A helical minibinder against DNA polymerase III subunit chi

A tryptophan near the end of a helix marks this site on the gammaproteobacterial DNA polymerase III subunit chi. Beyond it runs a loop bearing an aspartate, an isoleucine and a phenylalanine, and a second loop supplies an arginine. The binder has 63 residues in two helices.

Target sequence: MTQIDFYILQEKGNALLGRFACRLVDKAWQRGLRCHINVETQEQAAQIDDMLWTFRDISFLPHATSDAAPQEAQRLAAIIGIGTEPAVDAEVLINLRPDVPDFFSRFERVAELVSNEEQKRAAGRDRFRFYRDRGYPLESHNIR

Starting binder: MKTRREKILEKIEELIEEFEKWMRILGEDYESGGPAMQIATLRLAAKIEASFKRKLAALIARL

Predicted starting complex, target first:
Amino acid sequence: MTQIDFYILQEKGNALLGRFACRLVDKAWQRGLRCHINVETQEQAAQIDDMLWTFRDISFLPHATSDAAPQEAQRLAAIIGIGTEPAVDAEVLINLRPDVPDFFSRFERVAELVSNEEQKRAAGRDRFRFYRDRGYPLESHNIR
Amino acid sequence: MKTRREKILEKIEELIEEFEKWMRILGEDYESGGPAMQIATLRLAAKIEASFKRKLAALIARL
Repeated sequence: MTQIDFYILQEKGNALLGRFACRLVDKAWQRGLRCHINVETQEQAAQIDDMLWTFRDISFLPHATSDAAPQEAQRLAAIIGIGTEPAVDAEVLINLRPDVPDFFSRFERVAELVSNEEQKRAAGRDRFRFYRDRGYPLESHNIR
Repeated sequence: MKTRREKILEKIEELIEEFEKWMRILGEDYESGGPAMQIATLRLAAKIEASFKRKLAALIARL
């Protein structure tokens, strides 16, 4: 059954949200796991795309956007999508959108990222209630 | 104890080794793949090369 982890950032800002997502990709990749990053806008996708290419100074986190081919699956640490169902397999969903994607249950784990703005926290509470009401395993982490 | 300059040079060596590893992996994928894999492989290699050039330039600037 899909495991849900909420990451509640104590600091504000989209840049910190994107950097935390990159940290999760990096940790997952070290364990041989691949990520799907679900974002709201093309601007957010472009920001995270650039961060992933520059996140580490001596190695690479190969990734793609909606143009990823299934043949590349094992070479990609992450695929960035704007609410679209991924065409390739991955183990971890990293959700930056205010809504729960229909395809969340295809993943072994879901990381729900919540920034420290009131509207984002309200959406985060709605997502938490969605998973709780359906009986998914839930944990919450406050990120300083 | 290593100097700051020596640490940066080690990072450059590690970056070059990592880049060469990826080019070898993707080269094998290219040789063994059909047309769709070849196109995807060349696109990924180009992105890794661009990232490599940026990272290398940043490290060299710190010497």

Every structure and effect described here comes from computation, and none from experiment. Each step changes the incumbent, the best design so far, and is compared with it. All changes are to the binder.

Step 1. K47R replaces a helix 2 lysine that rests against target W53. The modelled interface is essentially unchanged, and the incumbent stays. The arginine keeps the W53 contact, adding a salt bridge to target D49 and a hydrogen bond to the H63 backbone. These may be too exposed to water to yield a net gain.

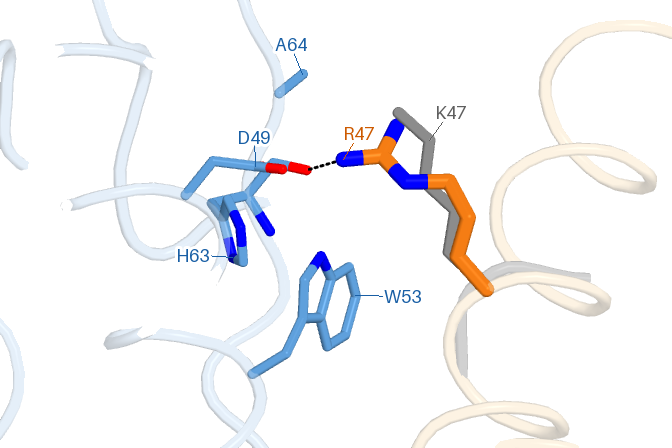
K47R beside target D49, W53 and H63, with the old side chain in gray, the new one in orange and target residues in blue. Dashes in these pictures mark polar contacts in a single prediction; only those that persist from model to model count as bonds in the text.

Step 2. I48V shortens a helix 2 side chain that touches both target W53 and F60. The change is expected to reduce affinity and is dropped. Valine reaches F60 but loses W53, which suggests that it is too short to bridge the rings.

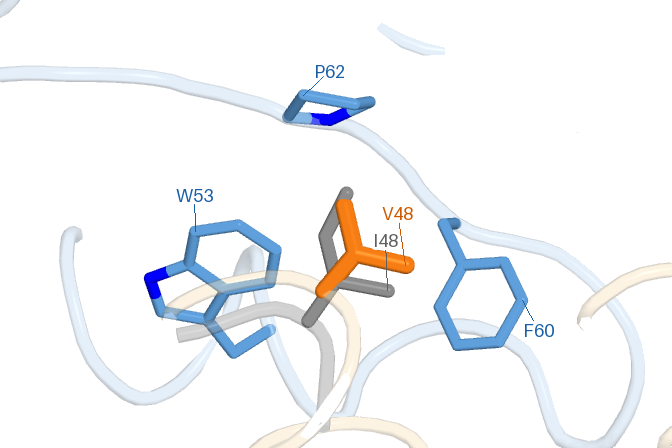
I48V with target W53, F60 and P62.

Step 3. E18N alters a helix 1 glutamate lying against target S59 and F60. The modelled interface improves, and this becomes the incumbent. Asparagine trades those contacts for a hydrogen bond to the backbone of target I58. Its neutral amide can donate to a backbone carbonyl, as a carboxylate cannot, and probably sits more easily beside a hydrophobic loop.

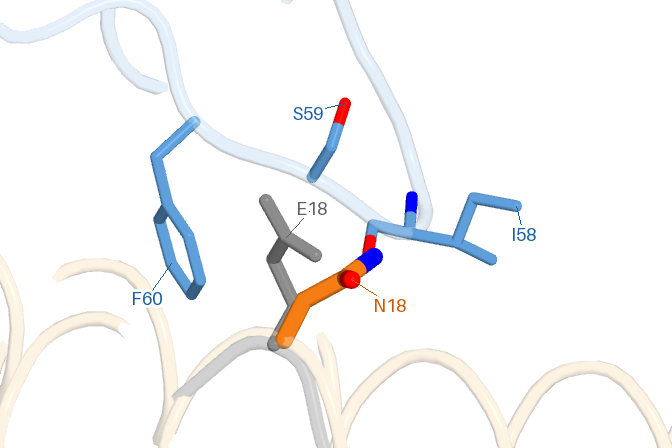
E18N with target I58, S59 and F60.

Step 4. A40E/S51L changes two helix 2 residues: A40 touches target E72, while S51 nestles against target W53 and F60 and hydrogen-bonds to the W53 backbone. The modelled interface deteriorates sharply, and the pair is discarded. No reliable binding mode emerges. Leucine may crowd the rings while forfeiting the hydrogen bond, and glutamate may repel E72, but the effects cannot be separated.

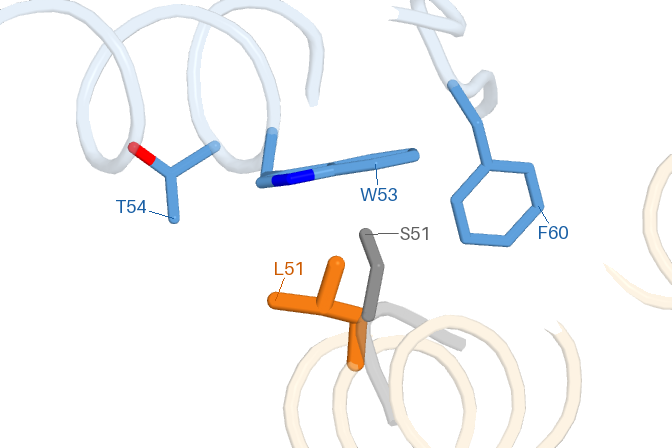
S51L with target W53, T54 and F60.

Step 5. L44M/K55Y also falls in helix 2. L44 contacts target R75 and L76, and K55 touches target F60 while hydrogen-bonding to the W53 and R56 backbone. The pair is expected to reduce affinity greatly and is not kept. The binder's placement becomes uncertain. Tyrosine probably cannot replace an ammonium group among backbone carbonyls, though L44M may contribute.

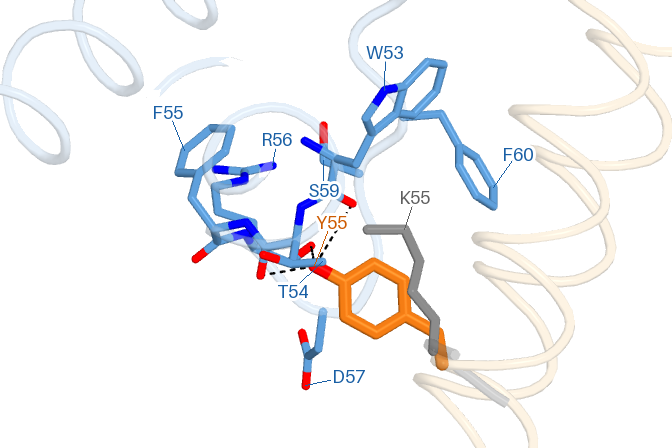
K55Y with target W53, R56, S59 and F60.

Step 6. M37Q/I48L replaces a helix 2 methionine touching target Q71 and the isoleucine against target W53 and F60. A large deterioration of the modelled interface leaves the incumbent in place. Q37 meets target E72, L48 still touches both rings, and binder A36 and A40 lose their contacts. New contacts elsewhere include a salt bridge from binder K47 to target D49. Nothing here clearly explains the loss or assigns it to either change.

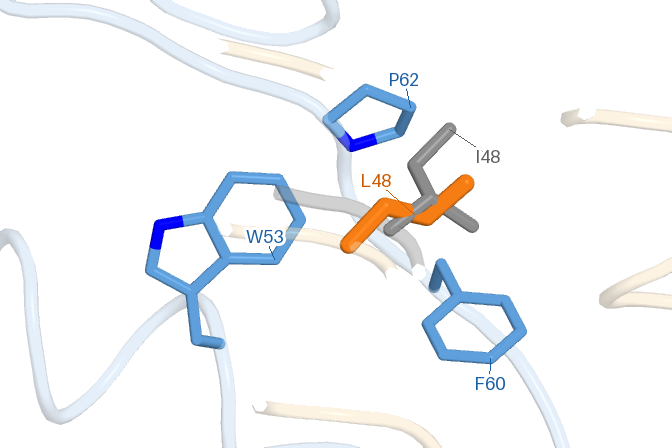
I48L with target W53, F60 and P62.

Step 7. E14M/A40Y changes a helix 1 glutamate against target I58 and the alanine near target E72. Together they are expected to enhance affinity, and both are carried forward. M14 keeps the I58 contact with a nonpolar side chain. Y40 spreads across target A69, P70, A73 and L76 and hydrogen-bonds to the Q74 backbone, while binder M37 shifts from target Q71 to E72 and A73. Better coverage of nonpolar surface is a plausible reason, although neither change is tested alone.

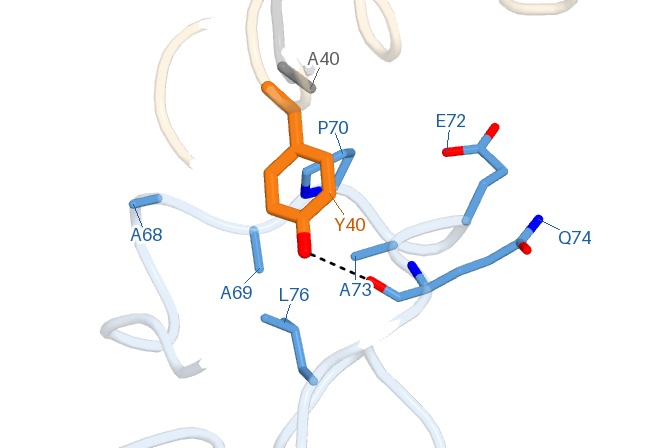
A40Y with target A69, P70, A73, Q74 and L76.

Step 8. Y40S/K55Y replaces that tyrosine and the lysine bonded to the backbone of target W53 and R56. The modelled interface deteriorates severely, so the incumbent stands. The complex has no dependable predicted arrangement. Serine is too small to cover the tyrosine's patch, and K55Y may again disrupt the backbone bonds.

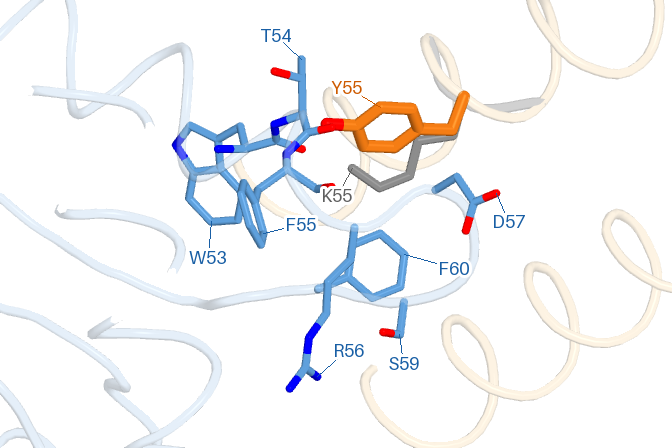
K55Y laid onto the earlier design's pose, with target W53, R56, D57 and F60.

Step 9. D29E/I48A lengthens the helix 1 acid that forms a salt bridge with target R75 and trims the isoleucine against target W53 and F60. Expected to reduce affinity substantially, the pair is set aside. The binder cannot be placed with confidence. Since valine was already unfavorable at 48, a gap left by alanine is the likelier cause, but D29E is not cleared.

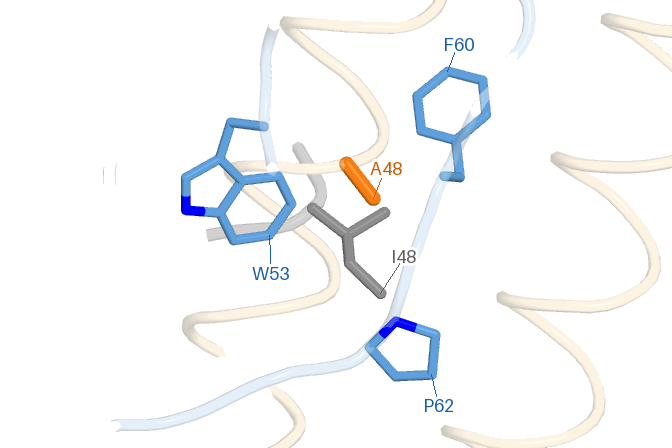
I48A with target W53, F60 and P62.

Step 10. L26V changes a helix 1 residue with no consistent target contact. The modelled interface deteriorates markedly, and leucine is retained. Valine makes no steady contact either, yet binder W22 moves from target R75 toward target W29, and binder Y40 loses its hydrogen bond. The effect is probably indirect: valine suits helices less well and may alter how the binder's own side chains fit together.

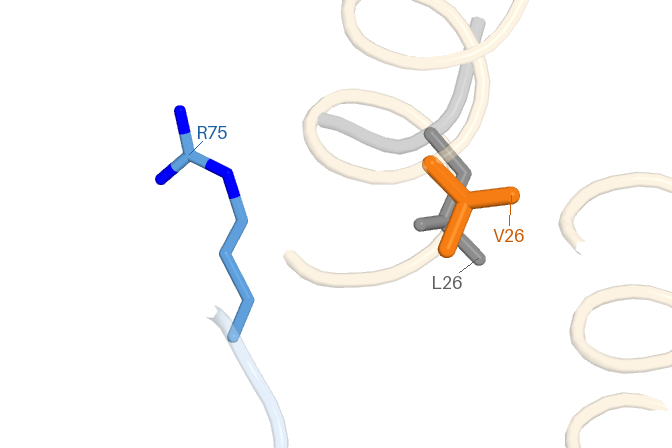
L26V with target R75.

Step 11. K11L/K47R replaces a helix 1 lysine that pairs with target D57 and touches I58, along with the lysine against target W53. This is expected to reduce affinity considerably and is not adopted. L11 keeps I58 but loses the salt bridge, while R47 again pairs with target D49. K47R alone was neutral in an earlier background, so suspicion falls on the lost charge at 11.

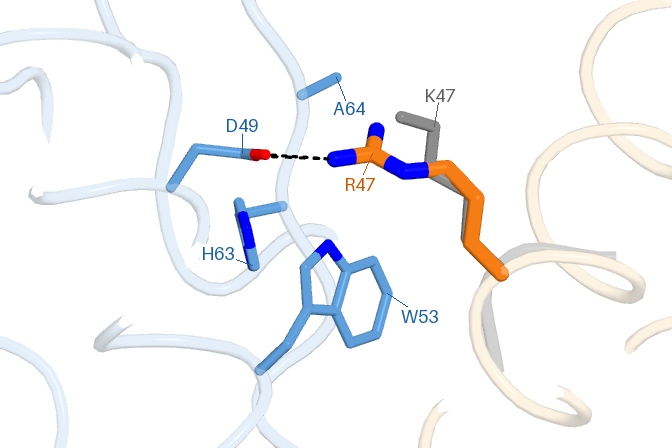
K47R with target D49, W53 and H63.

Step 12. L15F enlarges a helix 1 residue in contact with target I58 and F60. The modelled interface deteriorates greatly, and the incumbent holds. Phenylalanine touches the same residues, but binder N18 loses target S59, and binder K55 exchanges its F60 contact for a hydrogen bond to the S59 backbone. The rigid ring may be too bulky for this space.

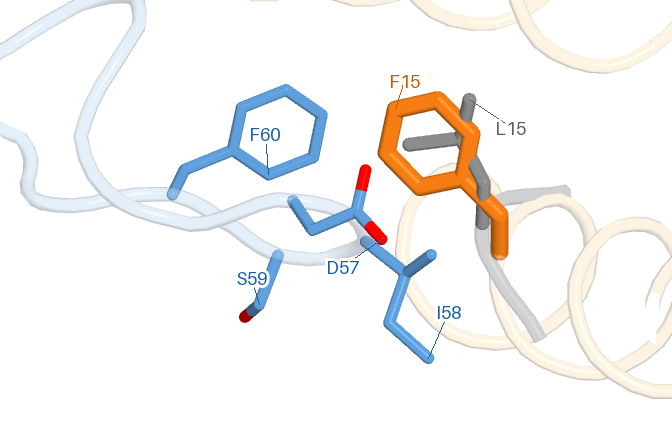
L15F with target I58, S59 and F60.

Step 13. D29W replaces the aspartate paired with target R75. The change is expected to reduce affinity steeply and goes no further. Tryptophan lies against target R75 and L76, but the salt bridge disappears, and binder W22 and I25 both lose R75. The aspartate may hold the arginine where those neighbors can reach it.

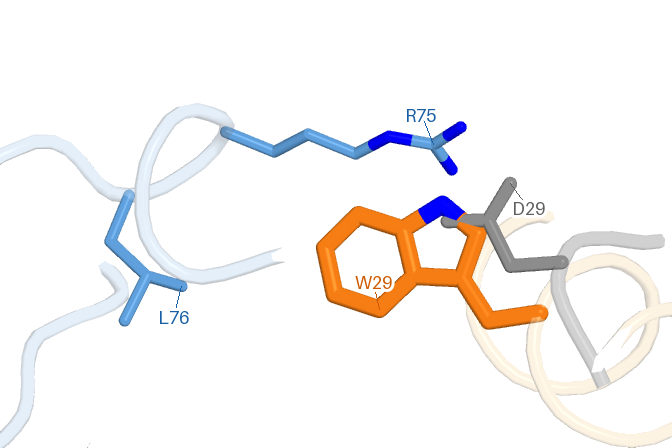
D29W with target R75 and L76.

Step 14. L15K puts a charge in place of the leucine against target I58 and F60. The modelled interface deteriorates heavily, so L15 stays. No trustworthy binding geometry is found. Burying an ammonium group against nonpolar side chains is probably costly, and with step 12 this suggests a need for a hydrophobic residue of moderate size.

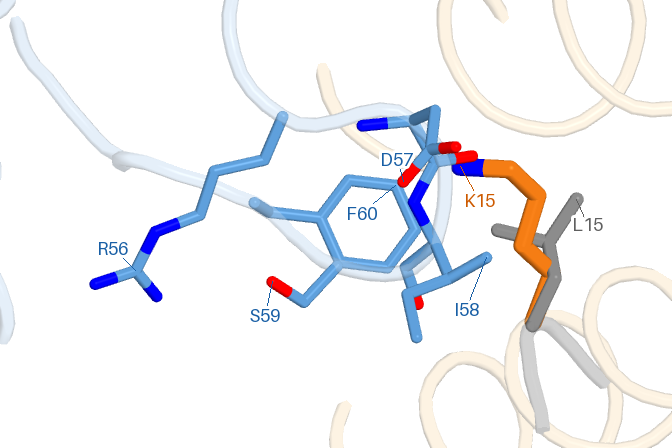
L15K laid onto the earlier design's pose, with target D57, I58 and F60.

Step 15. L59K changes a helix 2 leucine that only grazes target D57. It is expected to enhance affinity and joins the incumbent. The lysine forms a salt bridge with D57 and hydrogen-bonds to its backbone. Nearby, binder K55 gives up target F60 for T54 and a hydrogen bond to the S59 backbone. Here the charge has an acidic partner, which likely explains the gain.

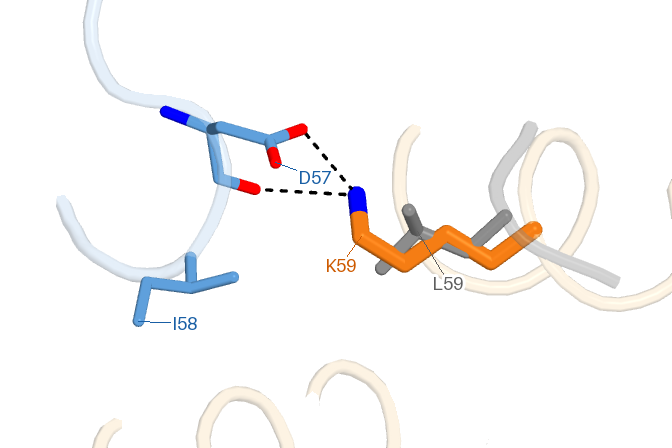
L59K with target D57 and I58.

Step 16. K47W/K55Y replaces the lysine on target W53 and the lysine that touches target T54 and bonds to the W53, R56 and S59 backbone. The modelled interface deteriorates drastically, and both lysines are retained. The binder's position is again unresolved. K55Y is common to three such results, which implicates it, although it never appears alone.

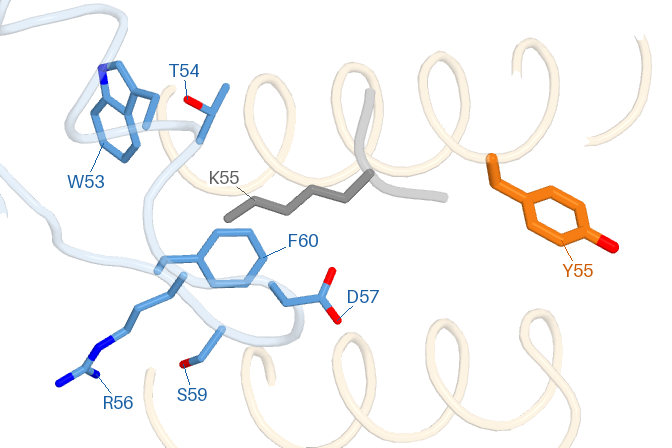
K55Y laid onto the earlier design's pose, with target W53, T54, R56 and S59.

Step 17. I48M/A50E changes the isoleucine against target W53 and F60 and a helix 2 alanine without lasting target contact. The modelled interface improves, and both changes are kept. M48 touches both rings and E50 makes no regular contact, while binder W22 loses target F60 and binder Y40 loses its hydrogen bond. The contacts do not explain the gain. Unbranched, flexible methionine may fit the rings better, or glutamate may stabilize the helix through nearby basic residues.

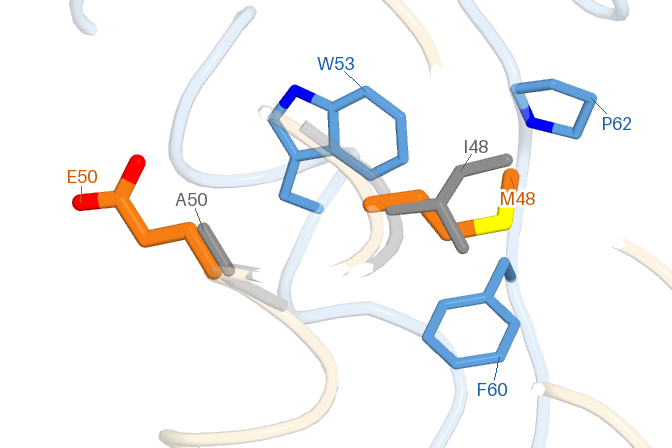
I48M/A50E with target W53, F60 and P62.

The best design overall comes from step 17 and carries E14M/E18N/A40Y/I48M/A50E/L59K. Its modelled interface is confidently predicted and greatly improved over the start.

Final binder: MKTRREKILEKIEMLIENFEKWMRILGEDYESGGPAMQIYTLRLAAKMEESFKRKLAAKIARL

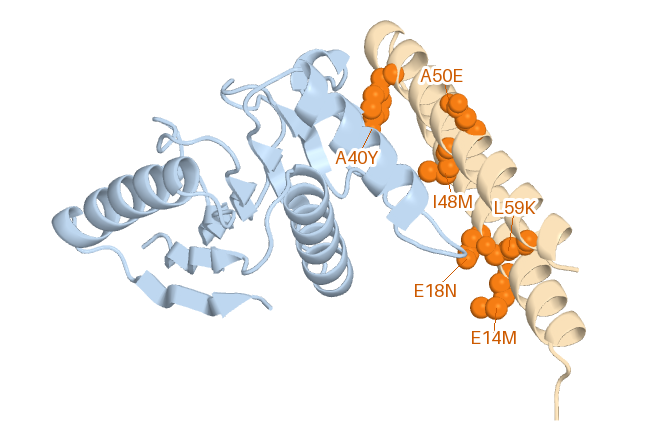
The whole final complex, with the target in pale blue, the binder in pale orange and side chains that differ from the start as orange spheres.

The predictions favor a close-fitting nonpolar surface around target W53, I58 and F60. In the binder this means leucine at 15 and a side chain at 48 that reaches both rings, supported by F19 and F52. Methionines at 14 and 48, and a tyrosine at 40 covering target A69, P70, A73 and L76, belong to favorable pairs whose individual contributions are unknown.

They also favor polar groups with specific partners: binder N18, S51 and K55 for the backbone between target W53 and S59, lysines at 11 and 59 for target D57, and aspartate at 29 for target R75. Pairing position 47 with target D49 brings no predicted benefit.

The predictions argue against phenylalanine or lysine at binder position 15, tryptophan at 29, and valine at 48 or at 26, even though 26 makes no steady target contact. On the weaker evidence of paired changes, they also disfavor tyrosine at 55, leucine at 11 or 51, and alanine or leucine at 48.